# Design review: a minibinder for a DUF2538 domain-containing protein

The target was a DUF2538 domain-containing protein from Staphylococcaceae.

Target sequence: MRKSYDKVTNIHEMMDNLEELIKNSNQPKIENEYFYLNHEHKELYLSLRSYFSESENNPSVDAACYITAIPEIYEVVNIFDHIFPLDWINHNGKLSDEFKKLRPHMQYIALAAAEASNIKFNTRPALSLGMDYWNIEQLKVFWQYTIIRRKNAM

Starting binder: RKKIHIEFKNPKLQKFFKYFLLGLNAVVKLFKKYFMPFIPDSEIDAVIDLLSEIGVEYALEEIKKLGIDYTDEDLAEIKKLIKEIVEQVLKSEN

The predicted pose of the binder on its target:
Amino acid sequence: MRKSYDKVTNIHEMMDNLEELIKNSNQPKIENEYFYLNHEHKELYLSLRSYFSESENNPSVDAACYITAIPEIYEVVNIFDHIFPLDWINHNGKLSDEFKKLRPHMQYIALAAAEASNIKFNTRPALSLGMDYWNIEQLKVFWQYTIIRRKNAM
Amino acid sequence: RKKIHIEFKNPKLQKFFKYFLLGLNAVVKLFKKYFMPFIPDSEIDAVIDLLSEIGVEYALEEIKKLGIDYTDEDLAEIKKLIKEIVEQVLKSEN
């Protein structure tokens, strides 16, 4: 008798179908038109938005996901230790060890986003410093952040 | 949502799960959206256990492909982390 009921096989098929749905999603979304540094930045952003689900209805959280998803930033961040996407910048009221691993232009992007979210540190104004350090791509990143942050402004 | 602490002595495992758990979260959310309306509340814990077992099998297969070694202690941590994500998504009211 070769009859077997492979419960694992059926669920494995279901998970494969779900992966295919994600891969083949073709919903027109404004997020597909955003500026991204690369494909990894986009993939990380969408994944972080999924994880921080309040981003769907909270532009501040949404924009924070976009910044934390910058691949150079995500590489140093332990996001699962945190409740909000920019919490990693702060450790007990001071700049975190994660933040200190970043190069200056990325530090200034993260700080500018934190300042815009009323997360205050005793540091020099990050936007002013960013204007001196950011290249065109980094300006586009910060500009895209501001668009996301203000997407519901009318 | 609550903090989920990833703690492996092996830095390759630490890095792997930082990315794997984001993907797992997305897949389980799709499962919730499309299949949970058909699953009774009394079966949710069984579904959590089943999806967690599948998630662990998938993670171990990917770890093997990458040539990353793991201990029995690592395996216990892997099982815990995957269940935490699955449970968080499926028991969330959002």

All structures and outcomes here came from computational predictions, not from measurements of affinity.

## K to H at position 18, V to F at position 27

This mutant was predicted to bind worse than the starting design, which remained the current lead. On the binder's first helix, K18 had hydrogen-bonded to the backbone of target Y74, E75 and V77; the shorter histidine no longer reached E75. Binder F27 covered target M15 and L18, as valine had.

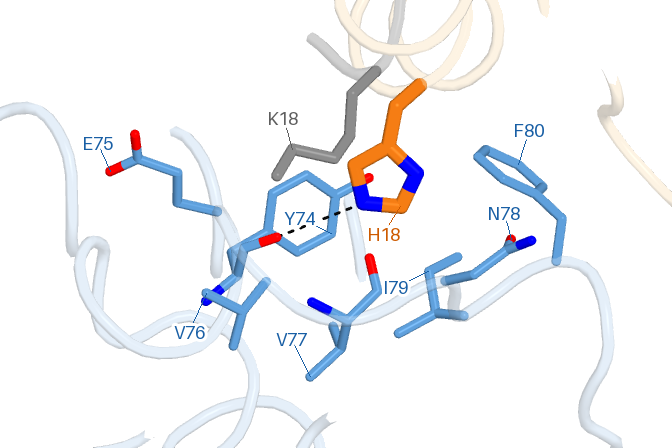
K to H at position 18 near target Y74, E75 and V77, with the old side chain gray, the new orange and target residues blue. Only one of the repeated predictions is pictured each time, with dashes for its possible hydrogen bonds; some don't hold up in repeat predictions, and the text doesn't count them.

## I to F at position 4, L to Q at position 21, K to D at position 29, I to L at position 85

Predicted binding was sharply reduced, and no reliable complex emerged. Binder I4, L21 and I85 had all met target F80, while K29 had bonded to the backbone of target S50. Polar glutamine may suit that aromatic ring poorly, but no change was isolated.

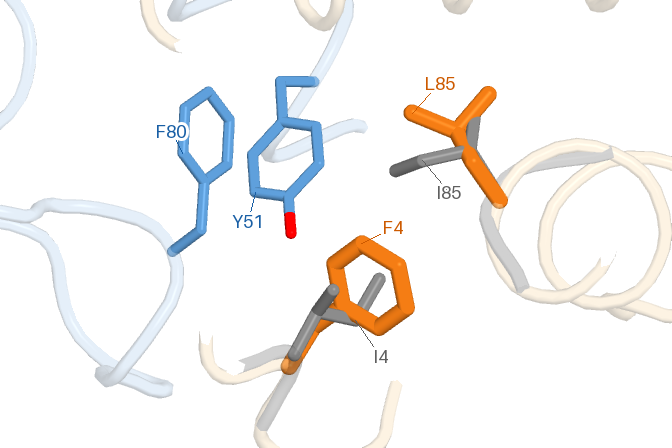
I to F at position 4 and I to L at position 85, near target Y51 and F80.

## K to Y at position 18, F to M at position 35

Predicted affinity decreased. Binder Y18 rested on target V77 and N78 but lacked lysine's side-chain hydrogen bonds. Binder F35 had covered target M14 and L18, whereas flexible methionine found no lasting partner.

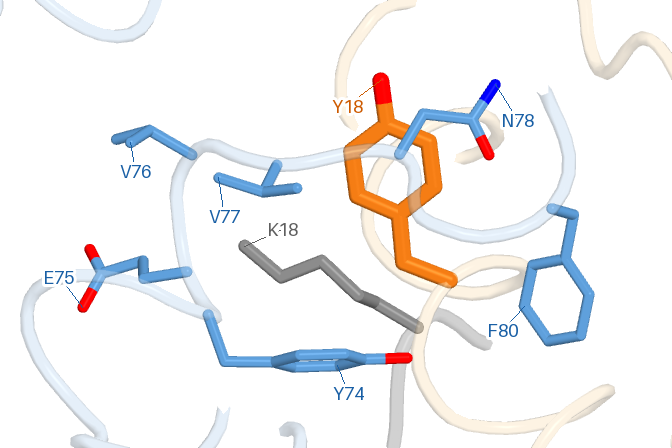
K to Y at position 18, near target Y74, V77 and N78.

## K to D at position 18, L to E at position 50

The mutant was predicted to bind far worse, with its placement uncertain. Aspartate cannot donate lysine's hydrogen bonds and might repel target E75. On the second helix, glutamate replaced a leucine lying against target K7 and I11.

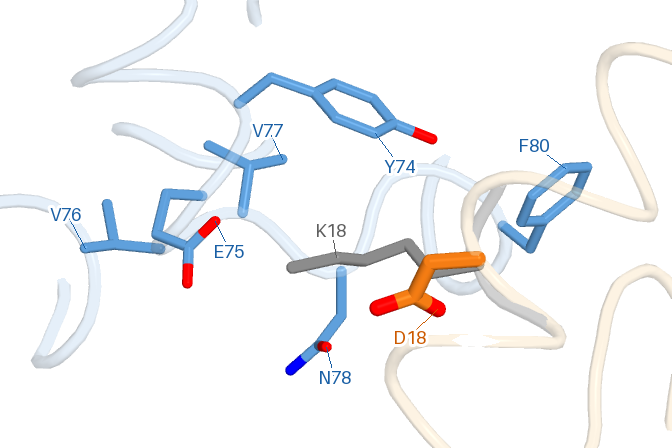
K to D at position 18, overlaid on the earlier pose near target Y74 and E75.

## V to I at position 27, E to D at position 57

Predicted binding was essentially unchanged, so the starting design stayed. Binder I27 kept target M15 but lost L18, apparently at little cost. Neither acid at binder position 57 held a stable contact.

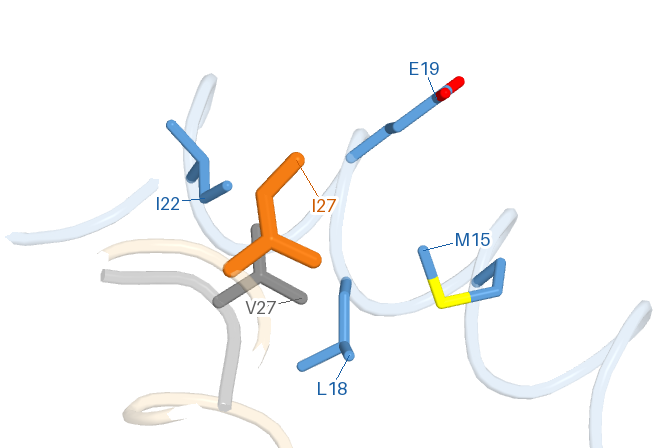
V to I at position 27, near target M15 and L18.

## I to Y at position 4, F to I at position 31, F to V at position 35, I to Y at position 54

Predicted affinity fell steeply, leaving no dependable pose. Binder F31 and F35 had both covered target M14, and smaller branched residues may have left it exposed. The tyrosines replaced residues meeting target F80 and I11 and could also have contributed.

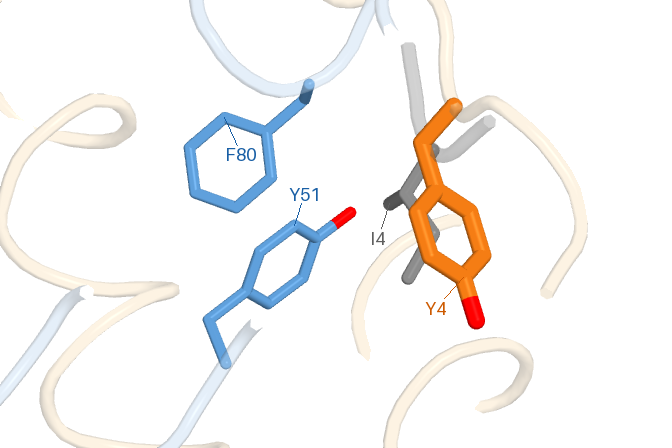
I to Y at position 4, near target Y51 and F80.

## Y to T at position 19, I to W at position 54

The mutant was predicted to bind about as well as the current lead and was not kept. Binder Y19 had lain against target L44 and Y74 and hydrogen-bonded to E75; threonine only grazed Y74. Meanwhile, binder W54 spread from target I11 onto H12 and M15, and binder E57 bonded to H12. Gains and losses may have cancelled.

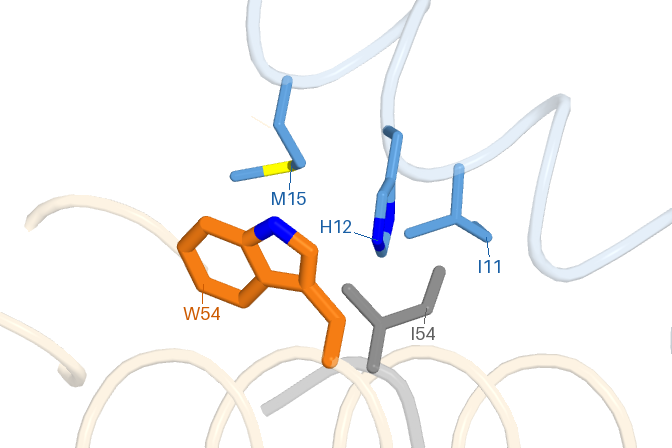
I to W at position 54, near target I11, H12 and M15.

## I to L at position 6, K to V at position 18

Predicted affinity held roughly level, and the current lead stayed. Binder V18 kept its backbone bond to target Y74 and nestled against Y74 and N78. Binder L6 retained target F80 and added a backbone bond to N78, though binder H5 and L22 lost contacts with target D81 and F80, respectively. Lysine's side-chain bonds thus seemed replaceable in this combination.

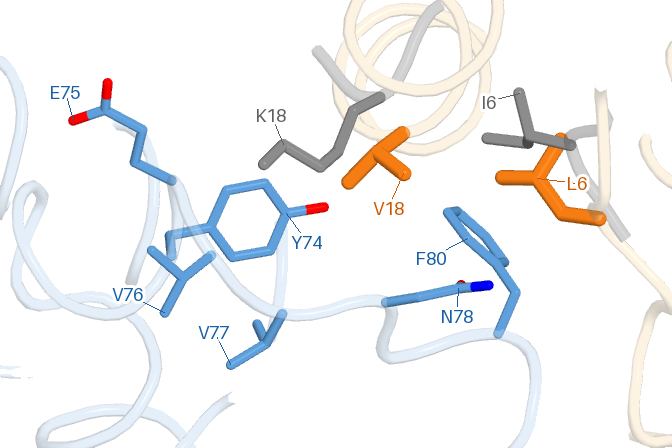
K to V at position 18 and I to L at position 6, near target Y74, N78 and F80.

## K to N at position 3, L to F at position 50

Predicted binding was reduced. In the binder's opening loop, N3 bonded to the backbone of target D81 but lost lysine's contact with I83. Binder F50 slipped away from target K7 and I11, although binder E57 now touched I11.

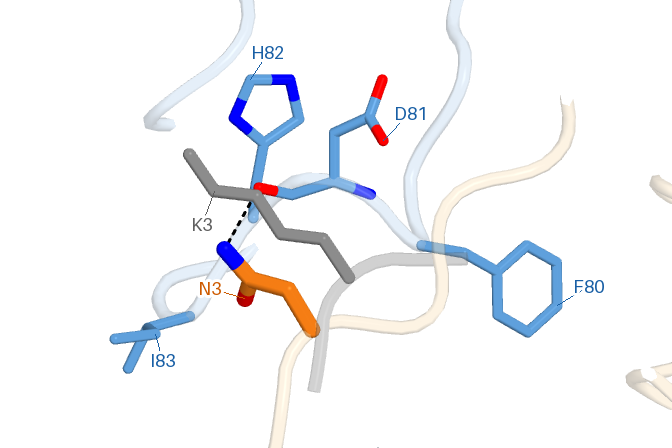
K to N at position 3, near target D81 and I83.

## K to P at position 3, Y to R at position 19

This pair was predicted to bind worse. Binder P3 preserved contact with target D81 and I83. Binder R19 kept target L44 and formed a salt bridge with E40, but abandoned Y74 and E75, while binder V27 lost target M15. The new charge pair apparently did not compensate.

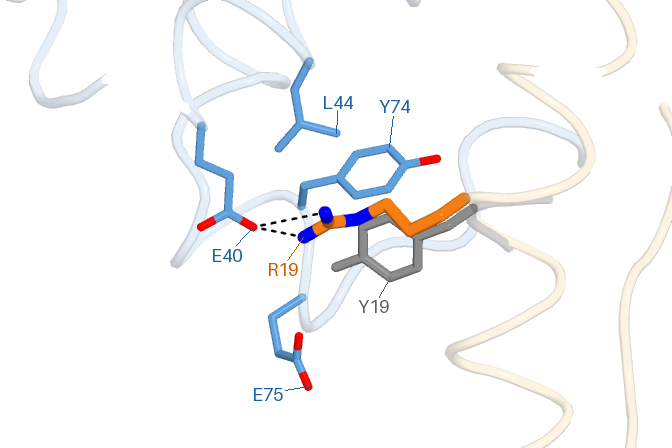
Y to R at position 19, near target E40, L44, Y74 and E75.

## I to T at position 6, L to M at position 22

Predicted binding was greatly reduced, and the complex could not be placed reliably. Binder L22 had sat among target S47, L48, Y51, Y74 and F80, a largely hydrophobic pocket that may prefer leucine's shape. Threonine also put a polar group where binder I6 had met F80.

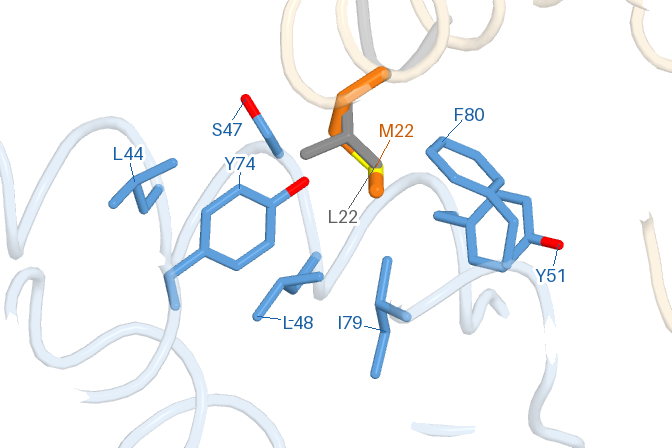
L to M at position 22, near target L48, Y51, Y74 and F80.

## N to Q at position 25, F to I at position 35

Predicted affinity dropped. Binder Q25 kept asparagine's contacts with target S50 and Y51 and added a bond to the S47 backbone. Binder I35 lost target M14 and L18, as methionine had, suggesting that this position needed a ring.

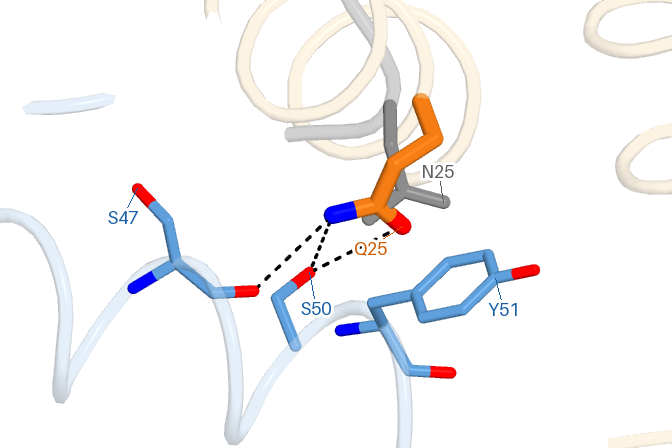
N to Q at position 25, near target S47, S50 and Y51.

## K to E at position 3, N to Q at position 25

The mutant was predicted to bind much worse and had no trustworthy pose. Binder Q25 had previously been accommodated beside target S50, so suspicion fell on binder E3, whose negative charge might repel target D81.

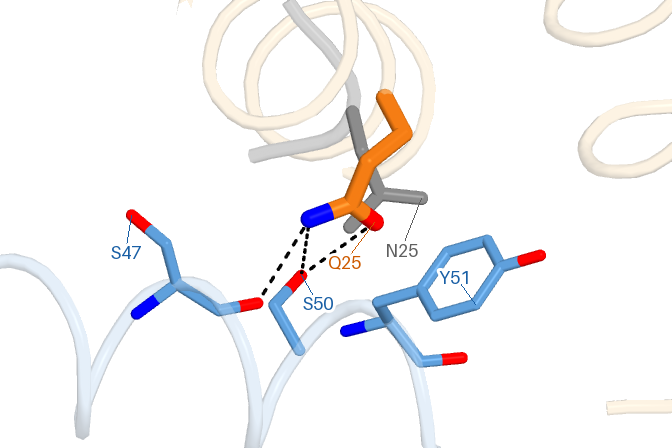
N to Q at position 25, beside target S50 and Y51.

## A to K at position 26, F to Y at position 35, L to F at position 51, I to L at position 85

Predicted binding was improved, and this mutant became the current lead. Binder K26 reached target S47, where alanine had only brushed S50. Binder Y35 kept a ring on target M14 and L18, and binder F51, like leucine, only skimmed target I11 and M15. Binder L85 shifted from target F80 to Y51, which binder L22 released. No single change could be credited.

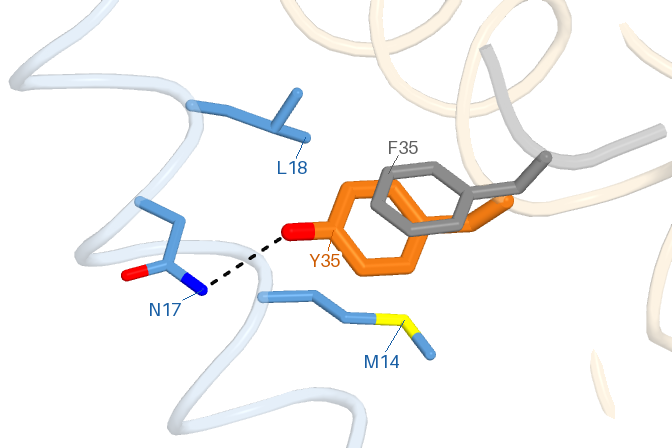
F to Y at position 35, near target M14 and L18.

## L to N at position 50, Y to R at position 58

Predicted affinity increased, and both changes entered the current lead. On the second helix, binder R58 traded tyrosine's contact with target M15 for a salt bridge to E19. Binder N50 made only glancing contact with target K7 and I11, where leucine had rested on V8 and I11. The salt bridge was a plausible but unisolated cause.

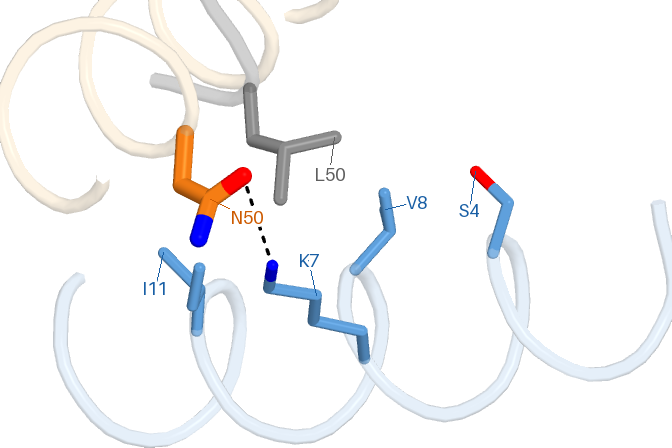
L to N at position 50, near target K7, V8 and I11.

## I to L at position 4, K to R at position 15, L to R at position 22, E to D at position 57

Predicted binding was severely reduced, with no credible pose. Binder R22 would have pushed a charge into the pocket lined by target L48, Y74 and F80. The other changes were conservative, though one replaced binder K15, the salt-bridge partner of target E75.

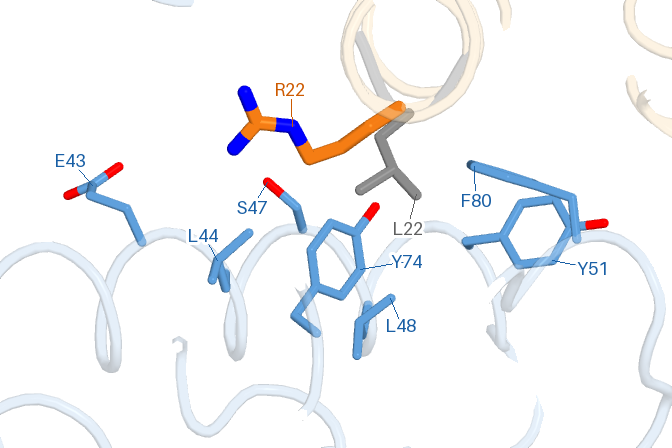
L to R at position 22, near target L48, Y74 and F80.

## I to F at position 4, Y to F at position 19

This mutant was predicted to bind far worse. Binder F19 still covered target L44 and Y74 but lacked the hydroxyl that bonded to E75. Binder F4 kept the backbone pairing with target F80 and added packing on Y51 and F80, and binder L22 regained Y51. These contacts did not explain so large a decline.

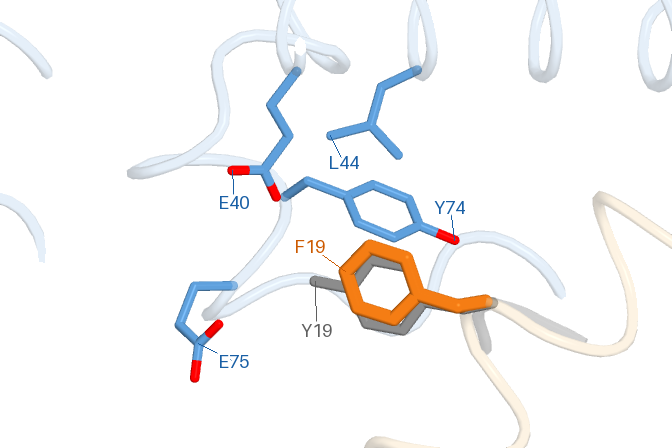
Y to F at position 19, near target L44, Y74 and E75.

## R to H at position 1, L to W at position 21, V to P at position 27, N to D at position 50

Predicted affinity decreased sharply. Binder H1 stayed on target Y51 and F52 but lost arginine's salt bridge to E54, and binder K26 lost a hydrogen bond to target S47. Binder P27 left target L18 for E19 and I22 and may have strained its helix. New contacts from binder W21 to target Y51 and binder D50 to target Y5 were evidently insufficient.

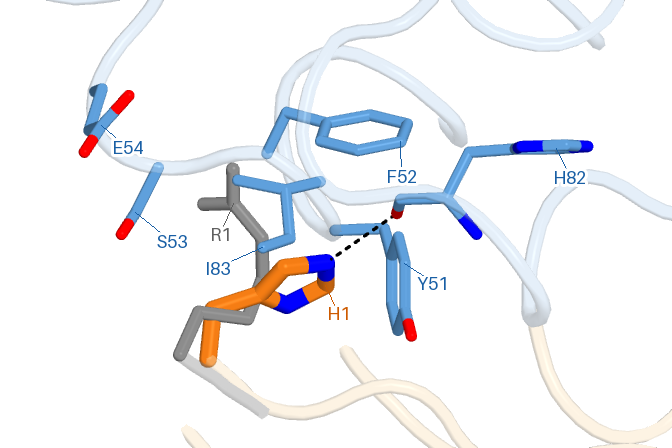
R to H at position 1, near target Y51, F52 and E54.

## The final design and the target's preferences

The best design carried K26, Y35, N50, F51, R58 and L85. It was predicted to bind far better than the start, with a confidently modelled interface.

Final binder: RKKIHIEFKNPKLQKFFKYFLLGLNKVVKLFKKYYMPFIPDSEIDAVIDNFSEIGVERALEEIKKLGIDYTDEDLAEIKKLIKELVEQVLKSEN

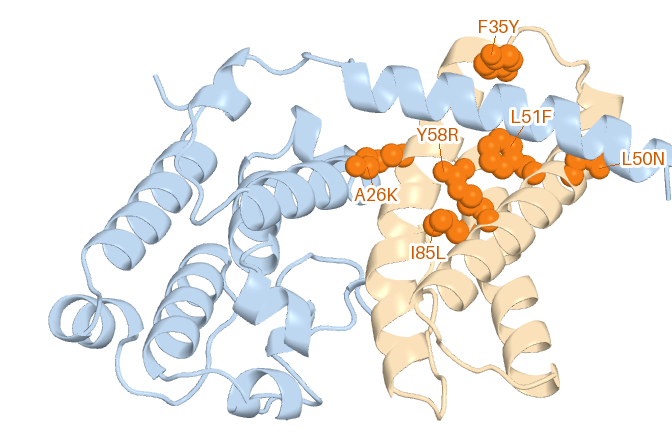
The final complex, with the target pale blue, the binder pale orange and changed side chains as orange spheres.

Because changes always came in groups, individual preferences remain inferences. The predictions favored hydrophobic cover on two target patches. Around target L48, Y74 and F80, that meant leucine at binder position 22, supported by I6, L21 and the backbone pairing of I4. Along target I11 to I22, it meant binder V27, L30, F31, F51, I54 and an aromatic ring at position 35.

At the edges, the predictions favored positive binder residues facing target acids: R1 with E54, K3 with D81, K15 with E75 and R58 with E19. Binder Y19, N25 and K26 added hydrogen bonds to target E75, S50 and S47, respectively, while position 18 accepted lysine or, in one pairing, valine.

They disfavored mutants with acids at binder positions 3, 18 or 50, substitutions at 4 or 22, nonaromatic residues at 35, or proline within the first helix.